# Swapping residues in a minibinder against a Cyanovirin-N domain protein

The target is a Cyanovirin-N domain-containing protein from Penicillium.

Target sequence: MLSSALLVQIDKGEHGSYRINQVENTQICDPKNKNWLAFDLTVGIFTVSGYVHTVSLEAEVTLEVYNMTMGTFRGNPHHGFKINLDLSMVKGSVELQLNDFDELWLDVDSKVFQVSENGPGQFVPYRKTNFIRELPGFRCESWVSNEANHG

Starting binder: MSEDKKKFFLVYYITEDEKGRIEVNITVIDNLTEEELKNLIEYFASLSGDKKVISITELGKENFEKFKKLFLL

Here is the predicted structure of the unmutated complex.
């Protein structure tokens, strides 16, 4: 598995510094705790899975591309959690973000190289925006209209 | 120095966007000689401010072949 050496914990330190720790396959969430909510979403060649804490909003996120694990990342997606890819045949970004209604969304903005039998291959745009789940304990009121896309 | 021993490296580094949000970057680099790898490591070590090499990992033989089958003919 590619991801065990690539699991990274990012913490904000003093003076605007960041502490970055490579973390092996050590589970930090408790799946049996009701405050840790699982998600597992596949959109095209991308799979995003893991857990988000309903109170602290901390998340543990595993990204797979073509069923190859790219890594497991930990952080707080309240302001967004973006993974940029520059792989030989897949380029772009995968982002998780919580909106103002405590909804977790996936935004994929990429291009994927496609091989052609009758000509040269080429990169083809692949863009998707998908709802993942709503966090319990805070919900949109029925009278609130949808917010604008932050795109 | 055999071509059938092509190596892939995954490079993970952190950047900060204009809004101060932290981004993780995952890059695949291939076809490197030992000298080119040393130069690449030195380049990433010299980056200022908003970039830092987190990990440079050589893909193992099994993972390299899986990756190659998915992306190359």
């Amino acid at each position: 598995m590619l991801s065990s050496a690539l699991l990274v914990q990012i913490d904000k330190g003093e003076h605007g510094s960041y502490r970055i720790n490579q973390v092996e396959n050590t589970q930090i969430c408790d799946p049996k705790n009701k405050n840790w909510l699982a998600f597992d979403l596949t959109v095209g060649i991308f799979t995003v899975s893991g857990y988000v804490h309903t109170v602290s909003l901390e998340a543990e996120v595993t990204l797979e591309v073509y069923n190859m694990t790219m890594g497991t990342f930990r952080g707080n997606p309240h302001h967004g959690f973006k993974i940029n890819l520059d792989l030989s045949m897949v380029k772009g970004s995968v982002e998780l973000q919580l909106n103002d209604f405590d909804e977790l969304w996936l935004d994929v903005d990429s291009k994927v190289f496609q091989v052609s039998e009758n000509g040269p291959g080429q990169f083809v745009p692949y863009r998707k925006t998908n709802f993942i789940r709503e966090l319990p304990g805070f919900r949109c009121e029925s009278w609130v209209s949808n917010e604008a896309n932050h795109g | 120095m055999s071509e059938d021993k092509k190596k892939f490296f995954l490079v993970y580094y952190i950047t900060e966007d204009e809004k101060g949000r932290i981004e993780v970057n995952i890059t695949v680099i291939d076809n490197l000689t030992e000298e080119e790898l040393k130069n690449l490591i030195e380049y990433f070590a010299s980056l200022s401010g908003d970039k830092k090499v987190i990990s440079i990992t050589e893909l193992g033989k099994e993972n390299f072949e899986k990756f190659k089958k998915l992306f190359l003919l």

Every structure and binding outcome here is computed, not measured.

## Y12F and D30S

The starting binder is the first incumbent, the design to beat. Its Y12 touches target L6, M70 and F73 and hydrogen-bonds to M70's backbone, while D30 has no lasting partner. What happens with Y12F and D30S?

Predicted affinity falls, and the binder cannot be placed reliably. Phenylalanine lacks tyrosine's hydroxyl, which may matter in this design, but D30S could also be responsible.

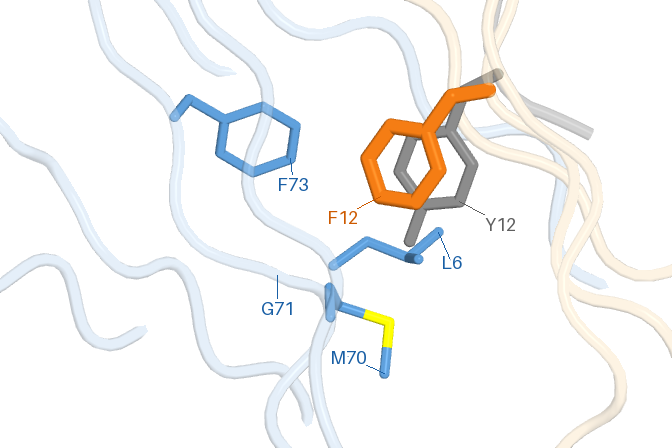
Y12F near target L6, M70 and F73, with the old side chain gray, the new orange and target residues blue. Throughout, dashed lines are the polar contacts of just the one model drawn; a bond that most other predictions lack is treated as absent in the text.

## L10M and E23I

Binder L10 touches target L2, and E23 forms a salt bridge with target K82 and a hydrogen bond with N84. How do L10M and E23I fare?

Computed binding goes down, leaving the pose uncertain. Isoleucine can make neither polar link, a plausible cost, though methionine may contribute.

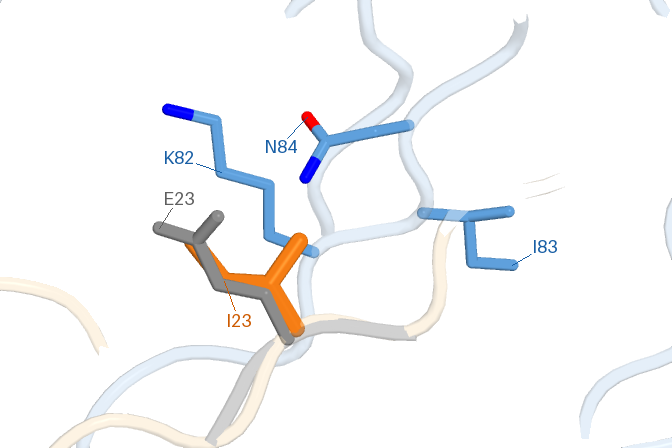
E23I overlaid on the earlier pose, beside target K82 and N84.

## E23K and K66N

Binder E23 pairs with target K82, and K66, on the second helix, rests against target M68. What do E23K and K66N bring?

They are expected to reduce affinity, and no dependable pose emerges. Lysine might repel K82, and the shorter asparagine might miss M68.

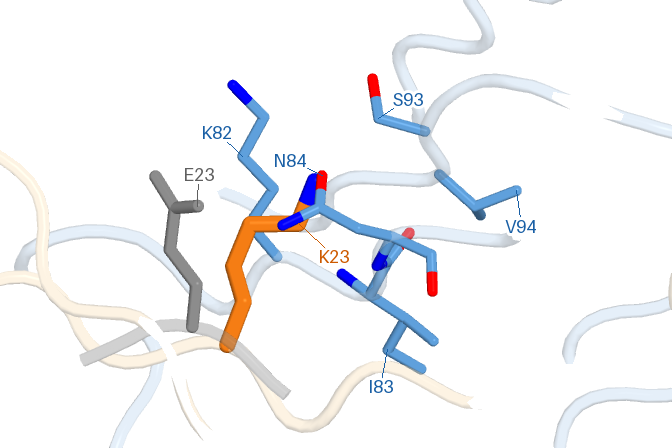
E23K overlaid on the earlier pose, near target K82 and N84.

## V24L and I26V

On the binder's second strand, V24 and I26 make backbone hydrogen bonds with target K82, N84 and D86. Both touch target F73, and I26 also reaches I83 and L85. Do V24L and I26V suit this surface?

The pair is expected to hurt, and placement becomes unreliable. Both side chains remain hydrophobic, so shape probably matters here.

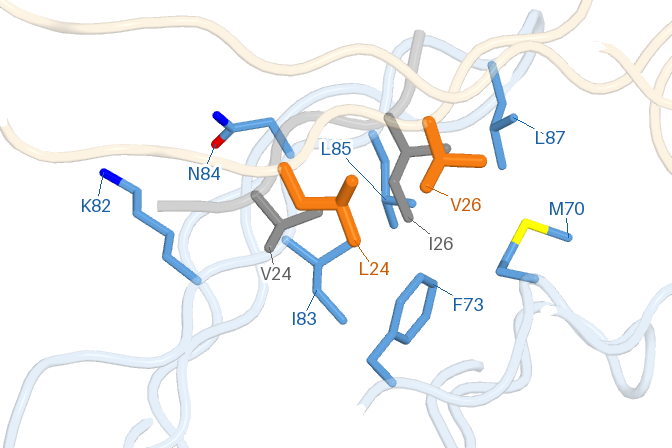
V24L and I26V near target F73, I83 and L85.

## L72G

Binder L72, in the terminal loop, leans on target M89. What follows when L72G removes its side chain?

Predicted affinity rises, making this the incumbent. Glycine only grazes M89, and binder Y12 loses its hydrogen bond to target M70. However, binder L10 now meets M70, I41 meets target I20, and K52 forms a backbone bond with target I10. A smaller, more flexible tail may let the binder settle better.

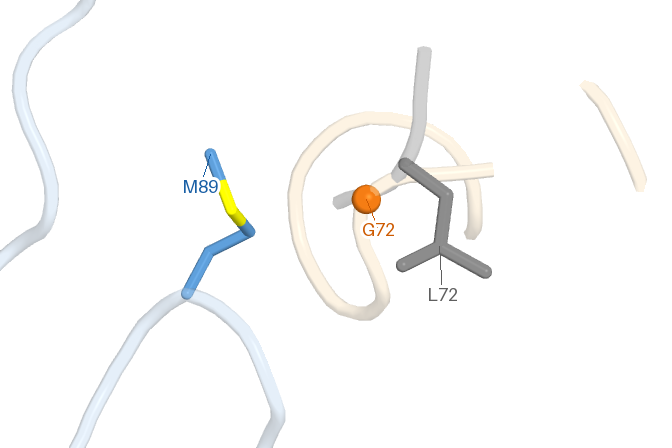
L72G beside target M89, with the old binder overlaid on the new pose.

## E58L

Binder E58, on the third strand, brushes target S3 and S4. How does leucine compare?

E58L is inferior by the score. Contact with the serines stays faint, while binder I56 loses target L6 and binder K66 loses target M68. These polar neighbors probably offer leucine little to bury against.

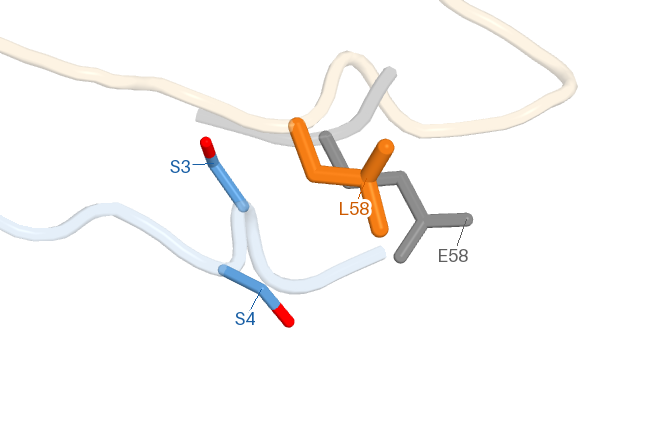
E58L beside target S3 and S4.

## L37Y

Binder L37, in the first helix, lightly touches target L2. What does the larger ring of L37Y do?

Computed binding drops sharply, with no trustworthy pose. So faint a contact does not explain this; tyrosine might disturb the binder's own packing.

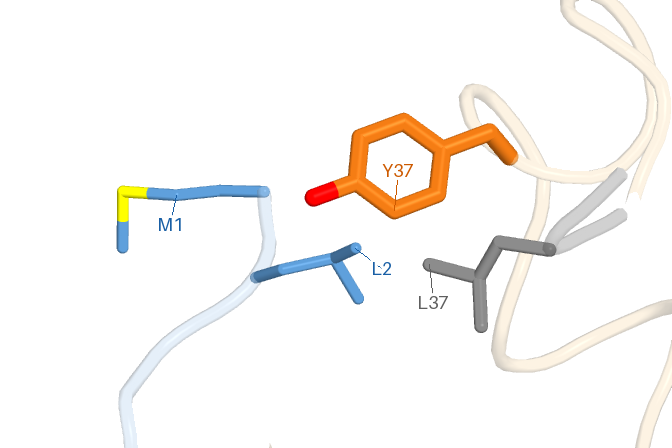
L37Y overlaid on the earlier pose, near target M1 and L2.

## I22V and F44V

Binder I22 lies against target G75 and F81 and makes backbone bonds with G80 and K82. Binder F44 skims target I10. What if both shrink to valine?

The swaps are expected to enhance affinity, and both join the incumbent. V22 keeps its contacts, V44 sits against I10, and binder K66 gains a hydrogen bond to target N67's backbone. Less bulk may let the first helix nestle closer, though neither swap is tested alone.

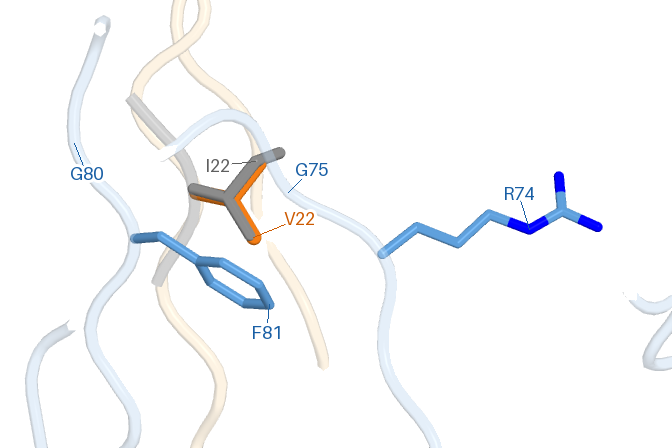
I22V beside target G75, G80 and F81.

## L59V and F71M

Binder L59, in a loop, contacts target M68, and F71, on the second helix, contacts target S88. Where do L59V and F71M lead?

Computed binding goes up, and the incumbent takes both. Each keeps its partner, and binder I54 gains contact with target V8. A shorter or more pliable side chain may ease the fit, but the credit cannot be divided.

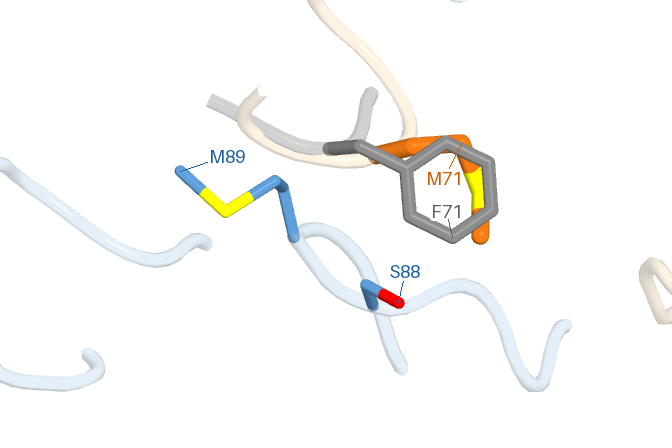
F71M beside target S88 and M89.

## I41K and N63D

Binder I41 touches target I20, and N63 touches target M68. How does the interface take the charges of I41K and N63D?

Predicted affinity falls steeply. K41 finds no stable partner, D63 hydrogen-bonds to target S4, and the binder moves. Binder Y12 regains target L6 and M70, but V22 loses G75, G80 and F81. Charge probably suits these hydrophobic partners poorly, despite the new hydrogen bonds.

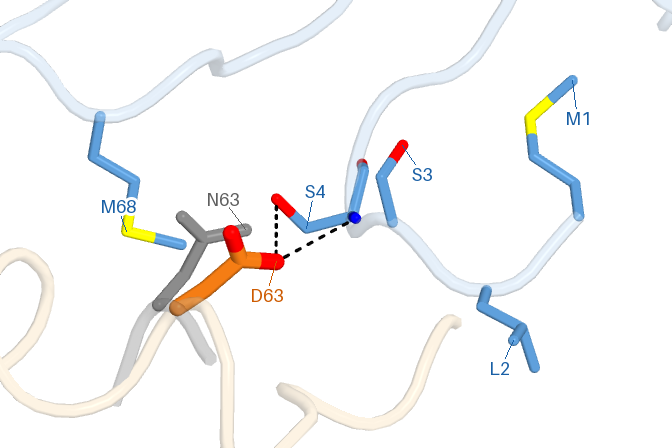
N63D near target S3, S4 and M68.

## V28S and F67M

Binder V28 grazes target D86 and L87, while F67 rests on target M68. What comes of V28S and F67M?

Together they are expected to hurt. Both keep similar contacts, and binder E58 gains a backbone bond with target S4, but binder I54 loses target V8 and M71 loses S88. Those distant losses may explain the decline.

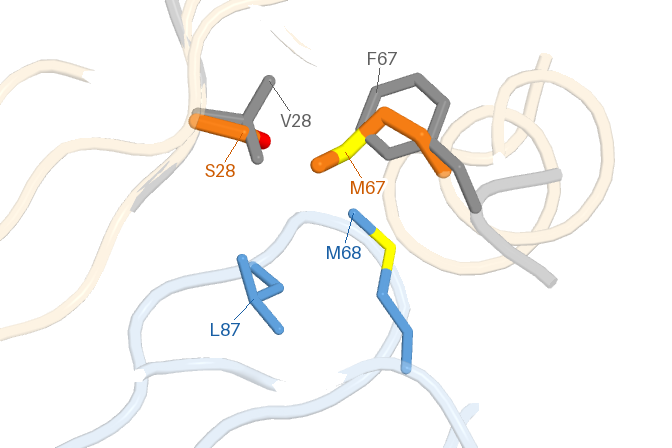
V28S and F67M near target L87 and M68.

## L10I and A45E

Binder L10 meets target M70, and A45 sits against target I10 and Y18. How are L10I and A45E received?

The variant is far inferior by the score and lacks a reliable pose. Glutamate may crowd a snug hydrophobic site, and isoleucine's different branching may also fit poorly.

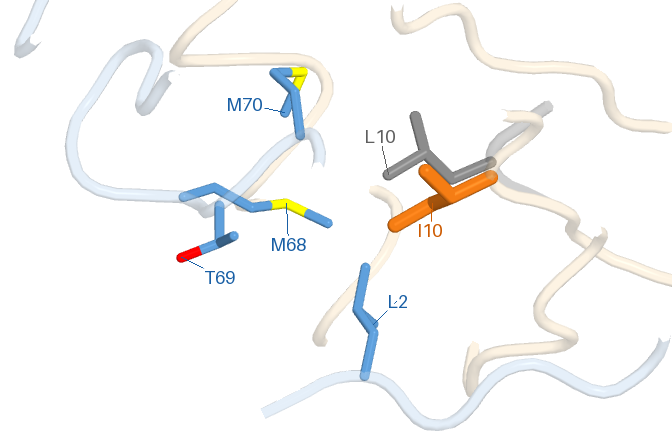
L10I overlaid on the earlier pose, near target L2 and M70.

## Y12I and K19N

Binder Y12 now leans on target F73, and K19, in a loop, brushes target H79. What changes with Y12I and K19N?

Predicted affinity holds about level, so the incumbent stays. I12 still touches F73, and N19 remains marginal. In this design, position 12 apparently needs no aromatic ring.

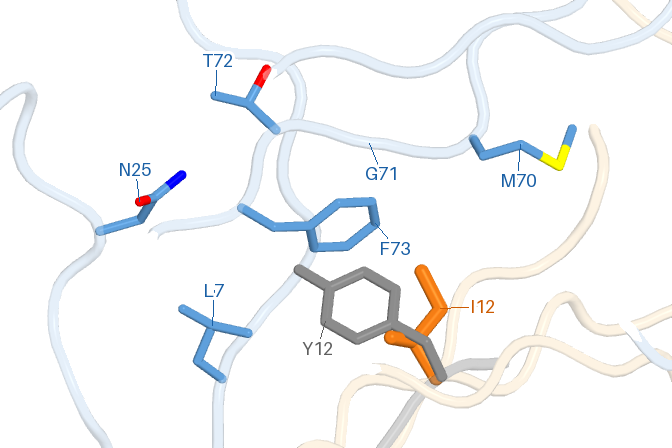
Y12I near target M70 and F73.

## L10P

Binder L10 reaches target M70 from the first strand. What does proline do there?

L10P is expected to reduce affinity greatly. P10 has no persistent partner, binder V59 loses target M68, and binder K66 loses target N67. Lacking a backbone NH, proline may distort the strand as well as giving up leucine's reach.

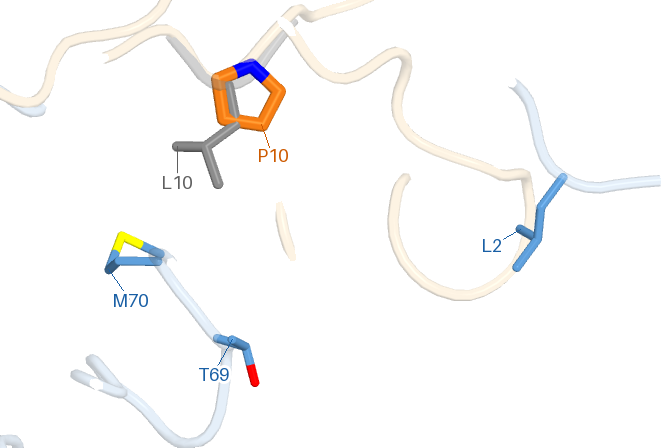
L10P near target T69 and M70.

## Y12I and S55R

Binder Y12 touches target F73, while S55 skims target S4, L6 and L7. How does Y12I fare alongside S55R?

Computed binding is essentially unchanged, and the incumbent remains. I12 keeps F73, which binder I14 now touches too. R55 reaches target L7 and F73 and hydrogen-bonds to T72's backbone. The cost of immobilizing a long, charged side chain may offset these gains.

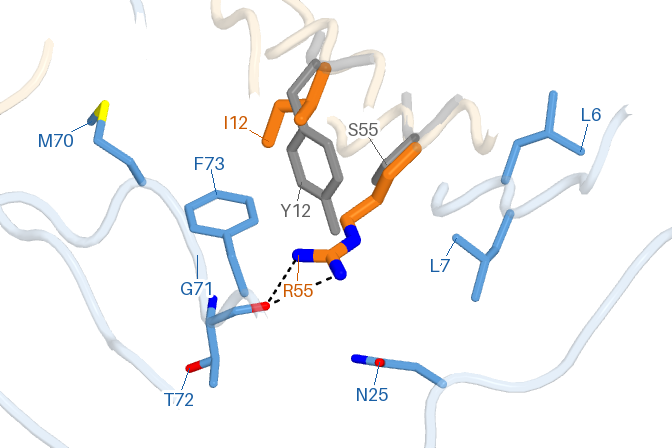
S55R and Y12I near target L7, T72 and F73.

## K51V and I54V

On the third strand, binder K51 brushes target I10, while I54 touches V8 and I10 and makes a backbone bond with V8. What is the effect of K51V and I54V?

Predicted affinity plunges, and the binder repositions. V51 loses touch, and V54 only grazes target L7. Despite gains elsewhere, binder K52, V53 and L10 lose their links to target I10, Q9 and M70, respectively. Isoleucine's extra carbon may help anchor this strand, though K51V could share the blame.

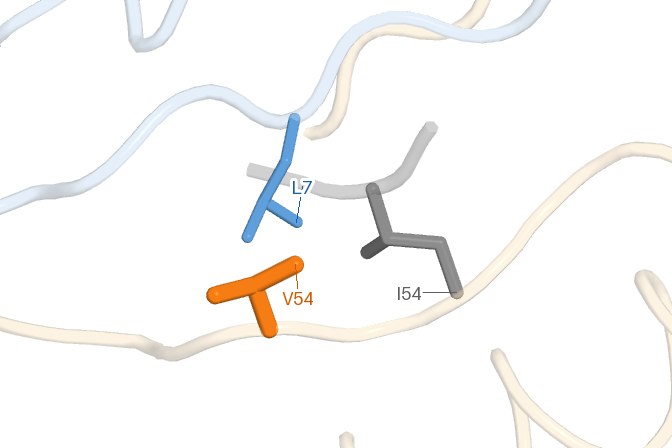
I54V beside target L7, with the old binder overlaid on the new pose.

## L10A and S55P

Binder L10 contacts target M70, and S55 lies loosely beside target S4, L6 and L7. What about L10A and S55P?

Computed binding goes down sharply, and no convincing pose remains. Alanine probably falls short of M70, while proline may disrupt the third strand's pairing.

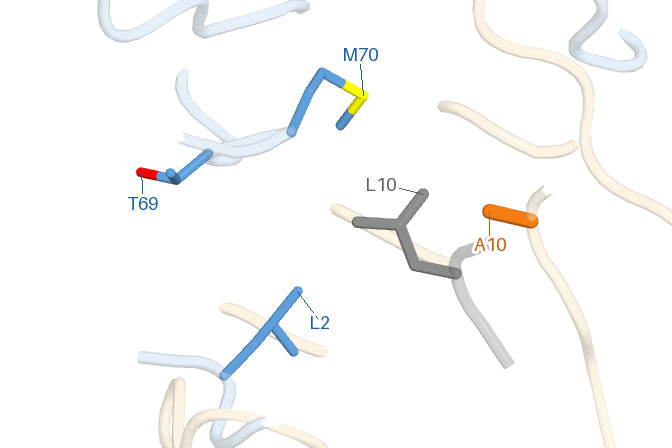
L10A overlaid on the earlier pose, near target T69 and M70.

## What this target wants

The best design carries I22V, F44V, L59V, F71M and L72G. Its interface is confidently modelled, and its predicted affinity is far above the starting binder's.

Final binder: MSEDKKKFFLVYYITEDEKGRVEVNITVIDNLTEEELKNLIEYVASLSGDKKVISITEVGKENFEKFKKLMGL

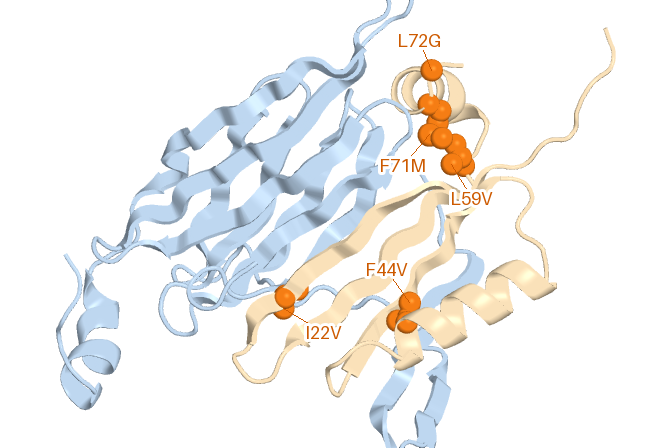
The final complex, with the target pale blue, the binder pale orange and changed side chains as orange spheres.

The predictions favor backbone pairing along two target strands: binder V22, V24 and I26 with target G80 to D86, and binder K52, I54 and I56 with target A5 to I10. Hydrophobic side chains fill in alongside, with binder V24 and I26 against target F73 and I83, and I54 against V8 and I10. Binder E23 and N25 supply polar partners for target N84.

They also favor leucine at binder position 10, facing target M70, and compact nonpolar residues at 41, 44 and 45, facing target I20, I10 and Y18. Binder V59, N63, K66, F67 and L70 surround target M68, and glycine suits position 72. Position 12 accepts tyrosine or isoleucine against target F73.

The computed results argue against proline in the strands, tyrosine at binder position 37 and leucine at 58. Paired swaps also caution against charge at 41, 45 or 63, replacing E23, and shortening I26 or I54.